# Fitting a nanobody to an archaeal DUF86 protein

A lone tryptophan sits among the helices and loop that form this binding site. The target is a DUF86 domain-containing protein from Archaea, possibly a single domain of it, and the binder is a 119-residue nanobody.

Target sequence: MSERSISMYLADMLEAVDRICDYTSEMKYSSFSENDMVVDAVLRNLEVLGEAARYVPSETRNKYAEIPWTSLVGLRNIVIHHYHGVDLENIWQIARKDLPPLRKILKAALAEQE

Starting nanobody: QVQLQESGGGLVQAGGSLRLSCAASGITFSLINVAWYRQTPGKQRERIAIIRMDGSISYVDSVKGRFTISRDDAKNTMYLQMNSLIPEDTAVYYCNLFSDLLGELKDFWGRGTQVTVSS

Predicted starting complex, target first:
Amino acid sequence: MSERSISMYLADMLEAVDRICDYTSEMKYSSFSENDMVVDAVLRNLEVLGEAARYVPSETRNKYAEIPWTSLVGLRNIVIHHYHGVDLENIWQIARKDLPPLRKILKAALAEQE
Amino acid sequence: QVQLQESGGGLVQAGGSLRLSCAASGITFSLINVAWYRQTPGKQRERIAIIRMDGSISYVDSVKGRFTISRDDAKNTMYLQMNSLIPEDTAVYYCNLFSDLLGELKDFWGRGTQVTVSS
């Protein structure tokens, strides 16, 4: 896989994370859990994040070991479980606690690739 | 693959100073939580200093004011400056990197470096 293709997938990951962080930044959990549009937007971008991560080859994953690759690739399963019997508290924790640090990591990785 | 190597240990007289270094390949220190641990024979490994991704720093009471954790992002190296050493500081010192983003535990260890403080 070329370096240009890798940076494209890292940029897609970063964009998805940026959107989720922006969509949820001014909310409380109670507002989030009652807002179907925001919940759906967050879930859609978690799918995009996981799909982009899936295309990143193992050599690049090893280079950026601080990125939680296994969990990112598995995000599609988390979204599927949401639609079948959902843990919105888990989705909220991902959006507010896990993704902001990941945003910083992805920015640094993308800058190195460009 | 992540590799960590400590250096700077050795024998020092009480009241002296040492600076430990931890160099990494395969991971960037500024993008993960970093810590120093120490272990004396027969005891559990204890975390003595930590610098988190957000820059916050904590120490255990026994080293506060004497030890300083730092990192040099340009060299991808973490340091532990140890001043006013006492014989109770004698231990193997370990570099540790950790995180649990998205529930995925990252936990990486160096091989350790011996520090011996003589009276």

Nothing here has been made or tested; structures and binding outcomes alike are computed. Numbering runs sequentially along each chain, without an antibody scheme.

All three of the binder's variable loops reach the target at the start. In CDR1, I27 meets target E66 and L31 meets I105. In CDR2, M53 rests on P101 and I105. In CDR3, L101 and L102 supply nonpolar contacts, while E104 and K106 form hydrogen bonds. Every substitution is in the binder, and each mutant is built from and compared with the best design so far.

## 1. M53F

Where does M53F land relative to the starting design?

Prediction: Far below it. Methionine in CDR2 lies against target P101 and I105, but with phenylalanine the binder cannot be placed reliably. A rigid ring probably fits this helix surface less well than a flexible chain. M53 stays.

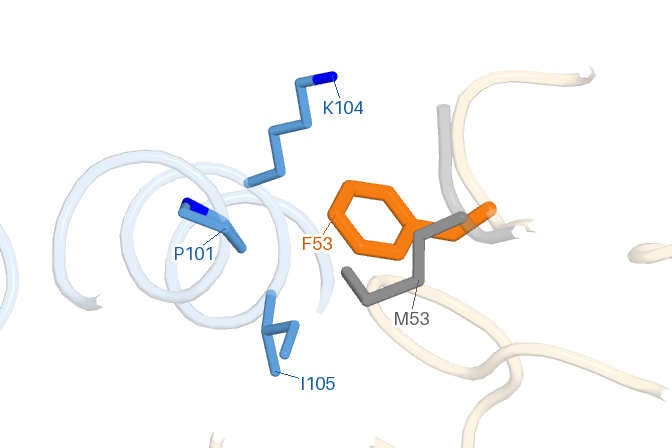
M53F overlaid on the earlier pose near target P101, K104 and I105, with the old side chain gray, the new one orange and target residues blue. Only one of the repeated predictions is pictured each time, with dashes for its possible hydrogen bonds; only those that persist from model to model count as bonds in the text.

## 2. G26N, T28N and L101I

Would this triple mutant be a stronger or a weaker candidate for binding?

Prediction: Stronger, it seems. In CDR3, isoleucine keeps leucine's contacts with target P68 and P101 and adds D98, while binder L102 leaves P68. In CDR1, positions 26 and 28 only graze the target, before and after. No single substitution can claim the credit here, and all three are carried forward.

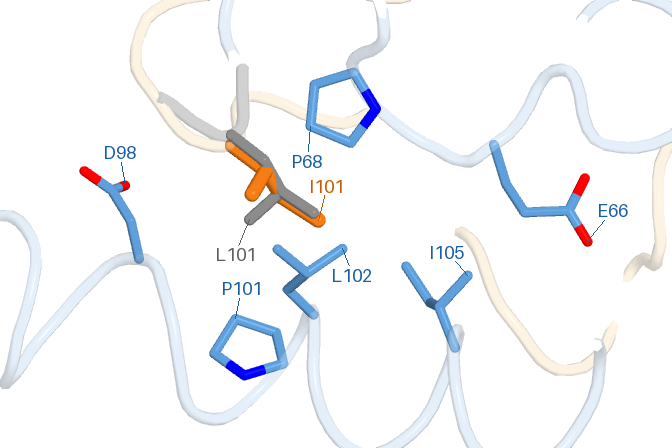
L101I among target P68, D98, P101 and I105.

## 3. I101Y

Is I101Y a gain, a loss or neutral for binding?

Prediction: A large loss. Isoleucine nestles against target P68, D98 and P101, whereas tyrosine leaves the binding arrangement uncertain. Its ring may be too bulky for the space between the prolines. I101 remains.

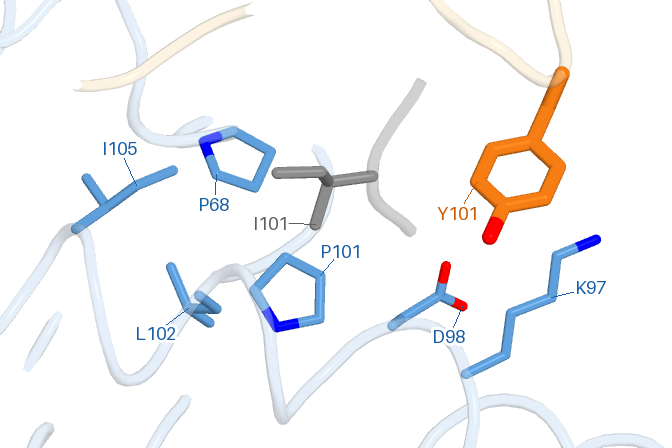
I101Y on the earlier pose, near target P68, D98 and P101.

## 4. N26A, I27L and L31E

If we swap in these three CDR1 substitutions, does the binder hold on any differently?

Prediction: Yes, it loses much of its hold, and no dependable complex emerges. N26 only skims the target, I27 leans on E66, and L31 touches E66, K104, I105 and A108. Putting a negative charge beside E66 and nonpolar I105 could be costly, though the three effects cannot be separated. None is kept.

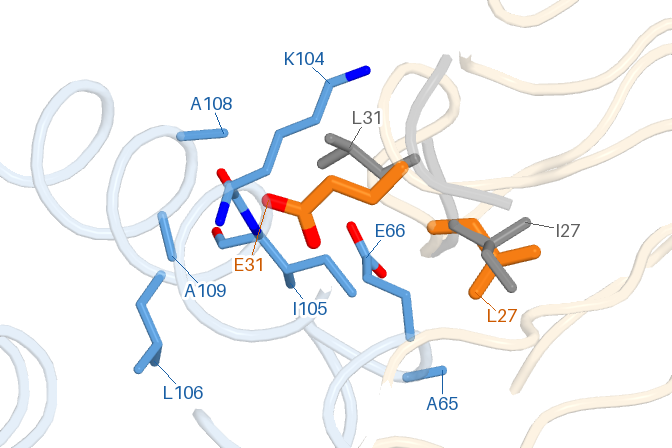
L31E and I27L on the earlier pose, near target A65, E66, K104 and I105.

## 5. L31M

True or false: would L31M boost affinity?

Prediction: False; affinity falls sharply. Leucine sits against target E66, K104, I105 and A108, but methionine yields no trustworthy placement. Both are nonpolar, so the longer, unbranched shape is the likelier problem. The mutant is dropped.

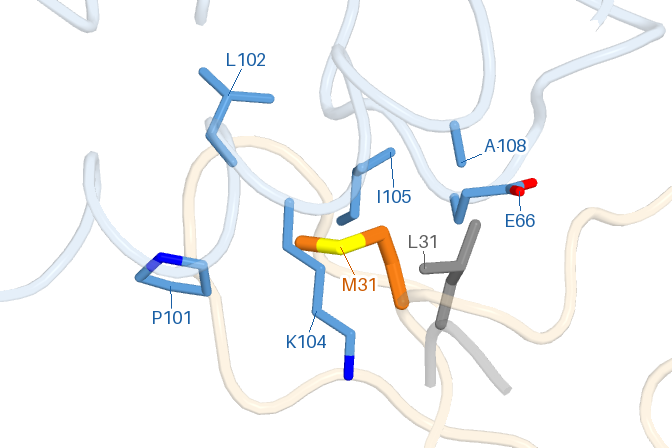
L31M on the earlier pose, near target E66, K104, I105 and A108.

## 6. I27H

Where does I27H fall against the best design so far?

Prediction: Far below it. Isoleucine rests against target E66; with histidine, the binder's position is unresolved. A flat, polar ring may be a poor replacement for a branched hydrocarbon in this part of CDR1. I27 stays.

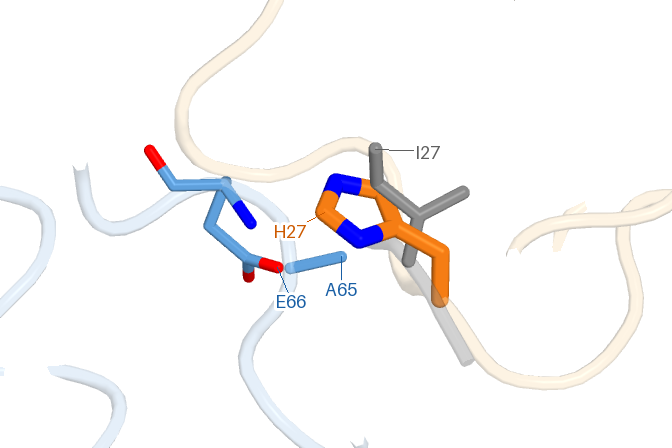
I27H on the earlier pose, beside target A65 and E66.

## 7. N26K

Does N26K make a stronger or a weaker candidate?

Prediction: Neither; it seems equivalent. Asparagine brushes target N62, K63, A65 and E66, while lysine brushes only A65. The backbone of binder N28 gains a hydrogen bond to E66, without evident benefit. Side chain 26 appears peripheral, and N26 is retained.

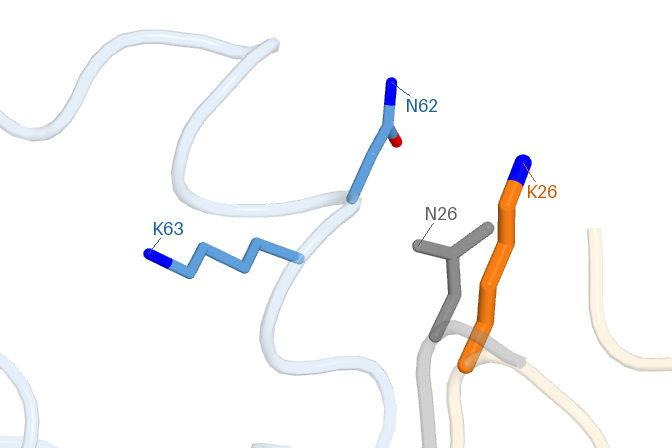
N26K near target N62 and K63.

## 8. N28K, M53I and I101L

Should this combination be labelled gain, loss or neutral?

Prediction: Loss. K28 forms a salt bridge with target E112, but contacts thin out elsewhere. I53 keeps the backbone hydrogen bond to K104 while losing methionine's packing against P101, K104 and I105. L101 holds only P101, although binder L102 regains P68. The lost packing may outweigh the new charge pair, and the set is discarded.

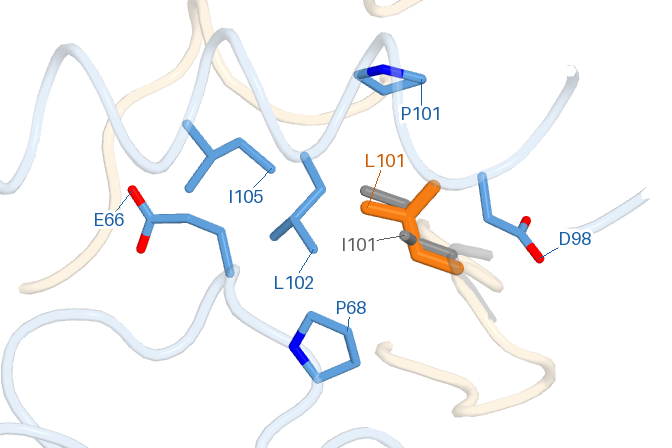
I101L among target P68, D98, P101 and I105.

## 9. L31V

With L31V in place, does the binder's hold change?

Prediction: Yes, it holds on better. Valine gives up target A108 but keeps E66, K104 and I105, and the backbone of binder N28 bonds to E66. That bond brings no advantage in mutant 7, so the better explanation may be that a compact side chain seats CDR1 more comfortably. V31 is carried forward.

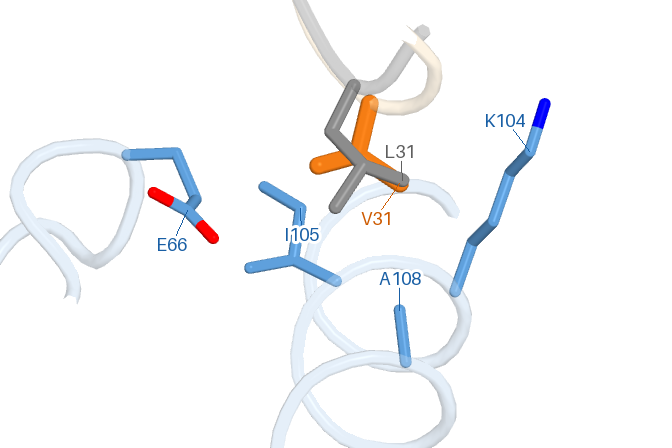
L31V beside target E66, K104, I105 and A108.

## 10. V31F, M53Q and L102V

Is it true that these substitutions would raise affinity?

Prediction: False; affinity drops steeply, and the complex cannot be modelled with confidence. Phenylalanine enlarges the contact with target I105, glutamine makes the contact with P101 polar, and valine shortens the CDR3 side chain reaching L72 and I94. Any of these could be responsible, and none is adopted.

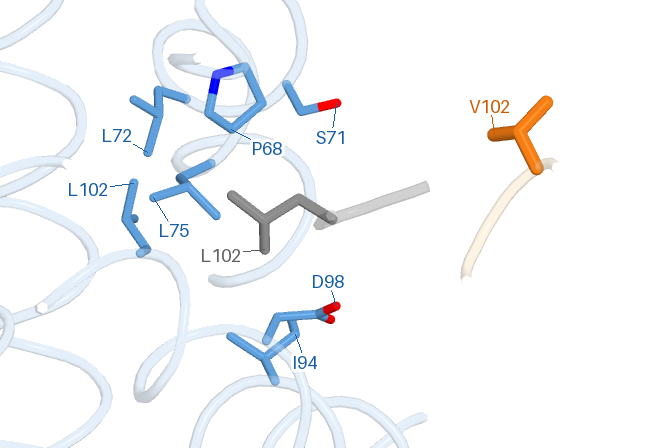
L102V on the earlier pose, near target S71, L72, I94 and D98.

## 11. N26D

Where does N26D stand relative to the best design so far?

Prediction: On par. Asparagine now lies against target K63 and forms a backbone-to-backbone hydrogen bond with A65, and aspartate does the same. That bond needs no particular side chain, which may be why the charge matters little. N26 stays.

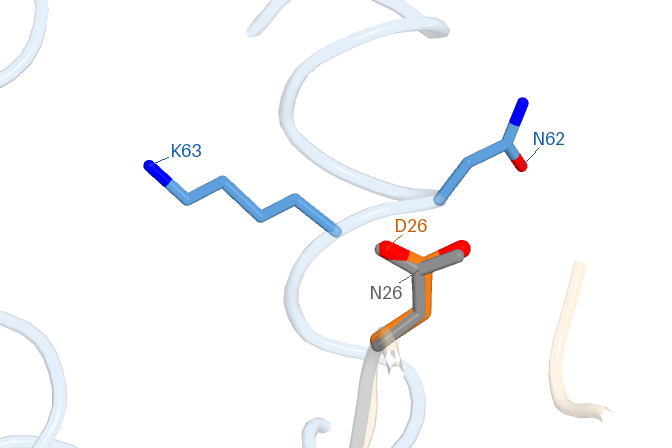
N26D near target N62 and K63.

## 12. I27P, M53L and I101V

Is this mutant a stronger or a weaker candidate?

Prediction: Much weaker, it seems. Position 27 moves from target A65 and E66 to Y64 and E112, and binder N26 and N28 lose their backbone hydrogen bonds, suggesting that proline reshapes CDR1. L53 merely grazes P101, surrendering K104 and I105. V101 keeps P68 and P101 and adds D98. The damage cannot be assigned to one substitution, and all are dropped.

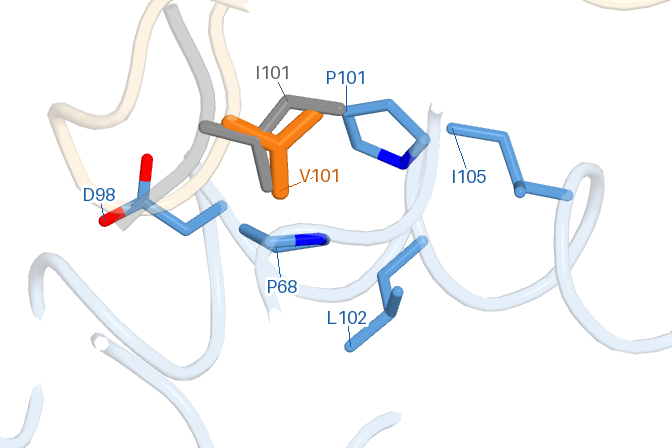
I101V among target P68, D98, P101 and I105.

## 13. I101L

Does I101L alone count as gain, loss or neutral?

Prediction: Loss. Leucine keeps target P68 and P101 and adds D98, and binder L102 regains P68, while binder M53 stops packing against K104. These contacts do not clearly explain the result. Isoleucine's branch near the backbone may set CDR3 in a better shape, and I101 is kept.

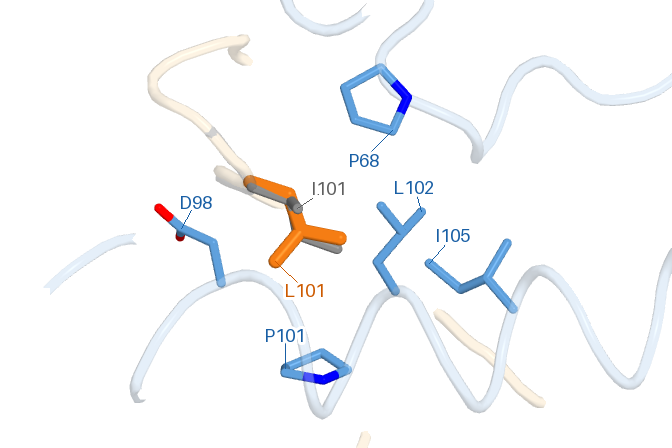
I101L beside target P68, D98 and P101.

## 14. S30D

If we introduce S30D, does the binder hold the target differently?

Prediction: Yes, its hold weakens greatly. Serine in CDR1 only just reaches target K104, and aspartate makes no lasting contact despite that lysine's opposite charge. Binder N26 loses K63, and N28 loses its bond to E66. The effect is probably indirect, through the loop's shape. S30 remains.

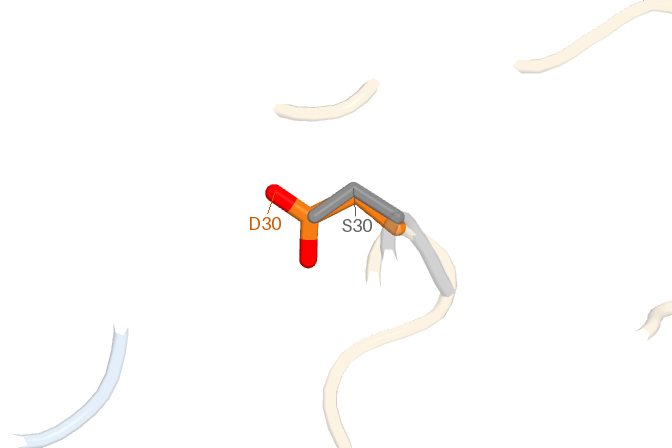
S30D, with no target residue close enough to be drawn.

## 15. N28K

True or false: would N28K alone improve affinity?

Prediction: False; affinity stays level. Lysine gains a salt bridge with target E112 but loses the backbone hydrogen bond to E66, perhaps an even trade. This also suggests that the other substitutions drive the loss in mutant 8. N28 stays.

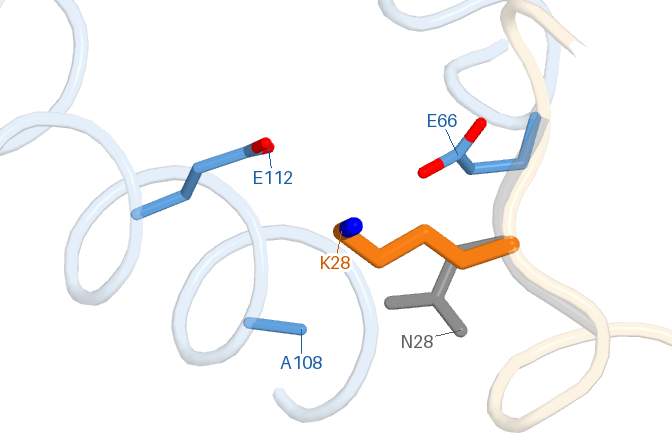
N28K near target E66, A108 and E112.

## 16. V31Y, L102N and G103Y

Where does this triple mutant land?

Prediction: Far below the best design so far, with no reliable binding arrangement. Tyrosines replace compact V31, which meets target I105, and G103, which skims S71. Asparagine replaces the leucine touching nonpolar L72 and I94. Crowding and lost hydrophobic contact are both plausible causes. None is retained.

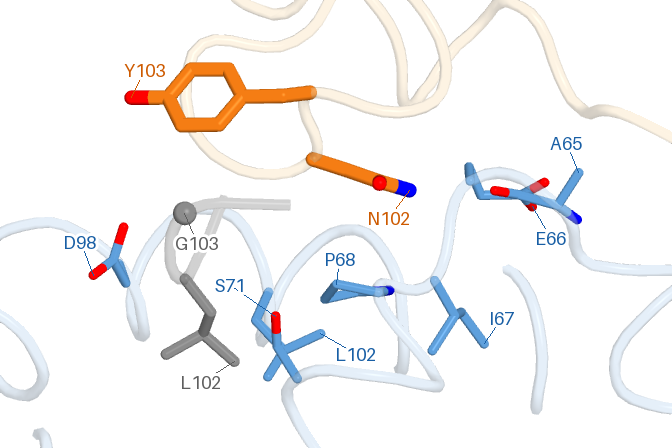
L102N and G103Y on the earlier pose, near target P68, S71 and D98.

## 17. N28R

Would N28R give a stronger or a weaker candidate?

Prediction: Stronger, it seems. Arginine keeps the backbone hydrogen bond to target E66 and forms salt bridges with both E66 and E112. It also lies along Y64 and E66 and hydrogen-bonds to the backbone of K63. Its broad guanidinium group can serve several partners at once, which probably explains its advantage over lysine. R28 is carried forward.

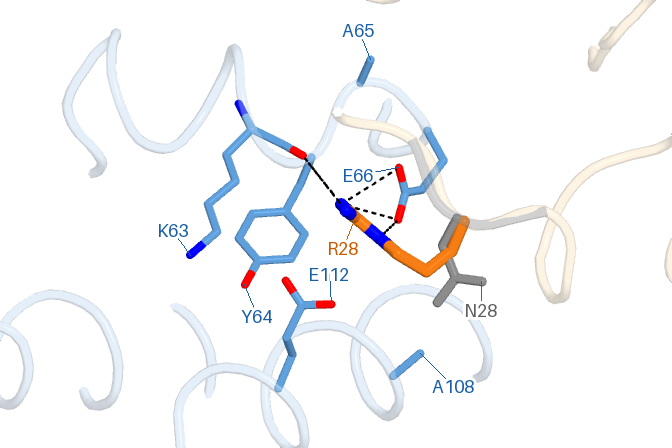
N28R among target K63, Y64, E66 and E112.

## 18. L102R

Is L102R a gain, a loss or neutral?

Prediction: A large loss. Binder L102 nestles against target S71, L72, I94 and D98, with backbone hydrogen bonds to S71 and D98. With arginine, no convincing complex forms in the model. A long, charged side chain probably suits this partly nonpolar site poorly, even with D98 nearby. L102 stays.

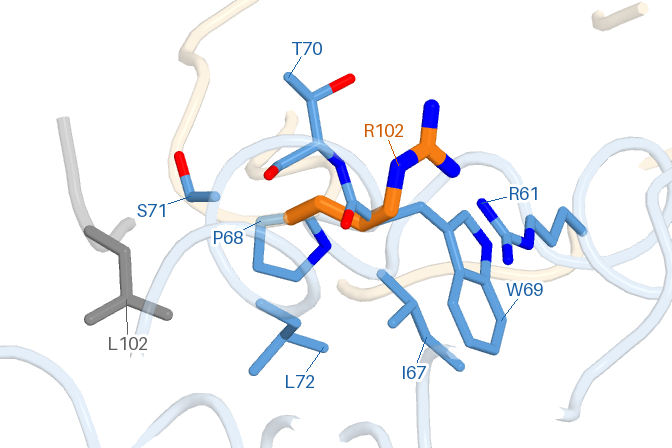
L102R on the earlier pose, near target P68, W69, S71 and L72.

## What this target wants

The best design overall is mutant 17, carrying G26N, T28R, L31V and L101I relative to the start. It is predicted to bind far better than the starting nanobody, with a confidently modelled interface.

Final sequence: QVQLQESGGGLVQAGGSLRLSCAASNIRFSVINVAWYRQTPGKQRERIAIIRMDGSISYVDSVKGRFTISRDDAKNTMYLQMNSLIPEDTAVYYCNLFSDILGELKDFWGRGTQVTVSS

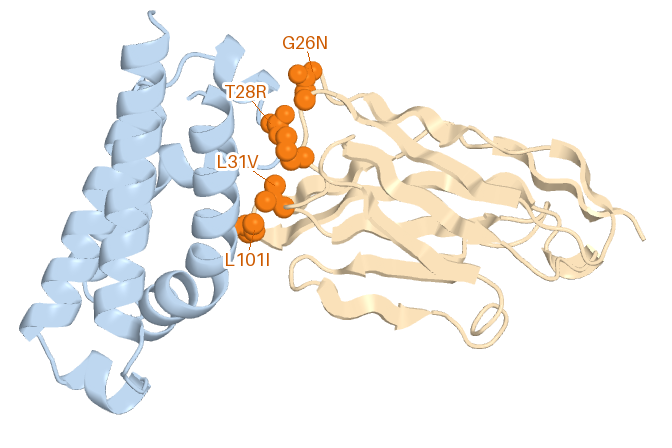
The final complex, with the target pale blue, the binder pale orange and side chains that differ from the start as orange spheres.

The predictions favor a closely fitted nonpolar core in the binder: I27 against target A65 and E66, compact V31 and flexible M53 against K104 and I105, I101 against P68 and P101, and L102 against L72 and I94.

Around that core, they favor arginine at binder position 28, spanning the target's acidic E66 and E112. Position 26 accepts asparagine, aspartate or lysine. Binder E104 hydrogen-bonds to T70 and S71, and K106 to the backbone of A65 and I67, although neither is varied here.

The predictions argue against rings at binder positions 27, 53 and 101, aspartate at 30 and arginine at 102. Even mild changes, such as methionine at 31 or leucine at 101, fare worse, so shape appears to matter as much as nonpolar character.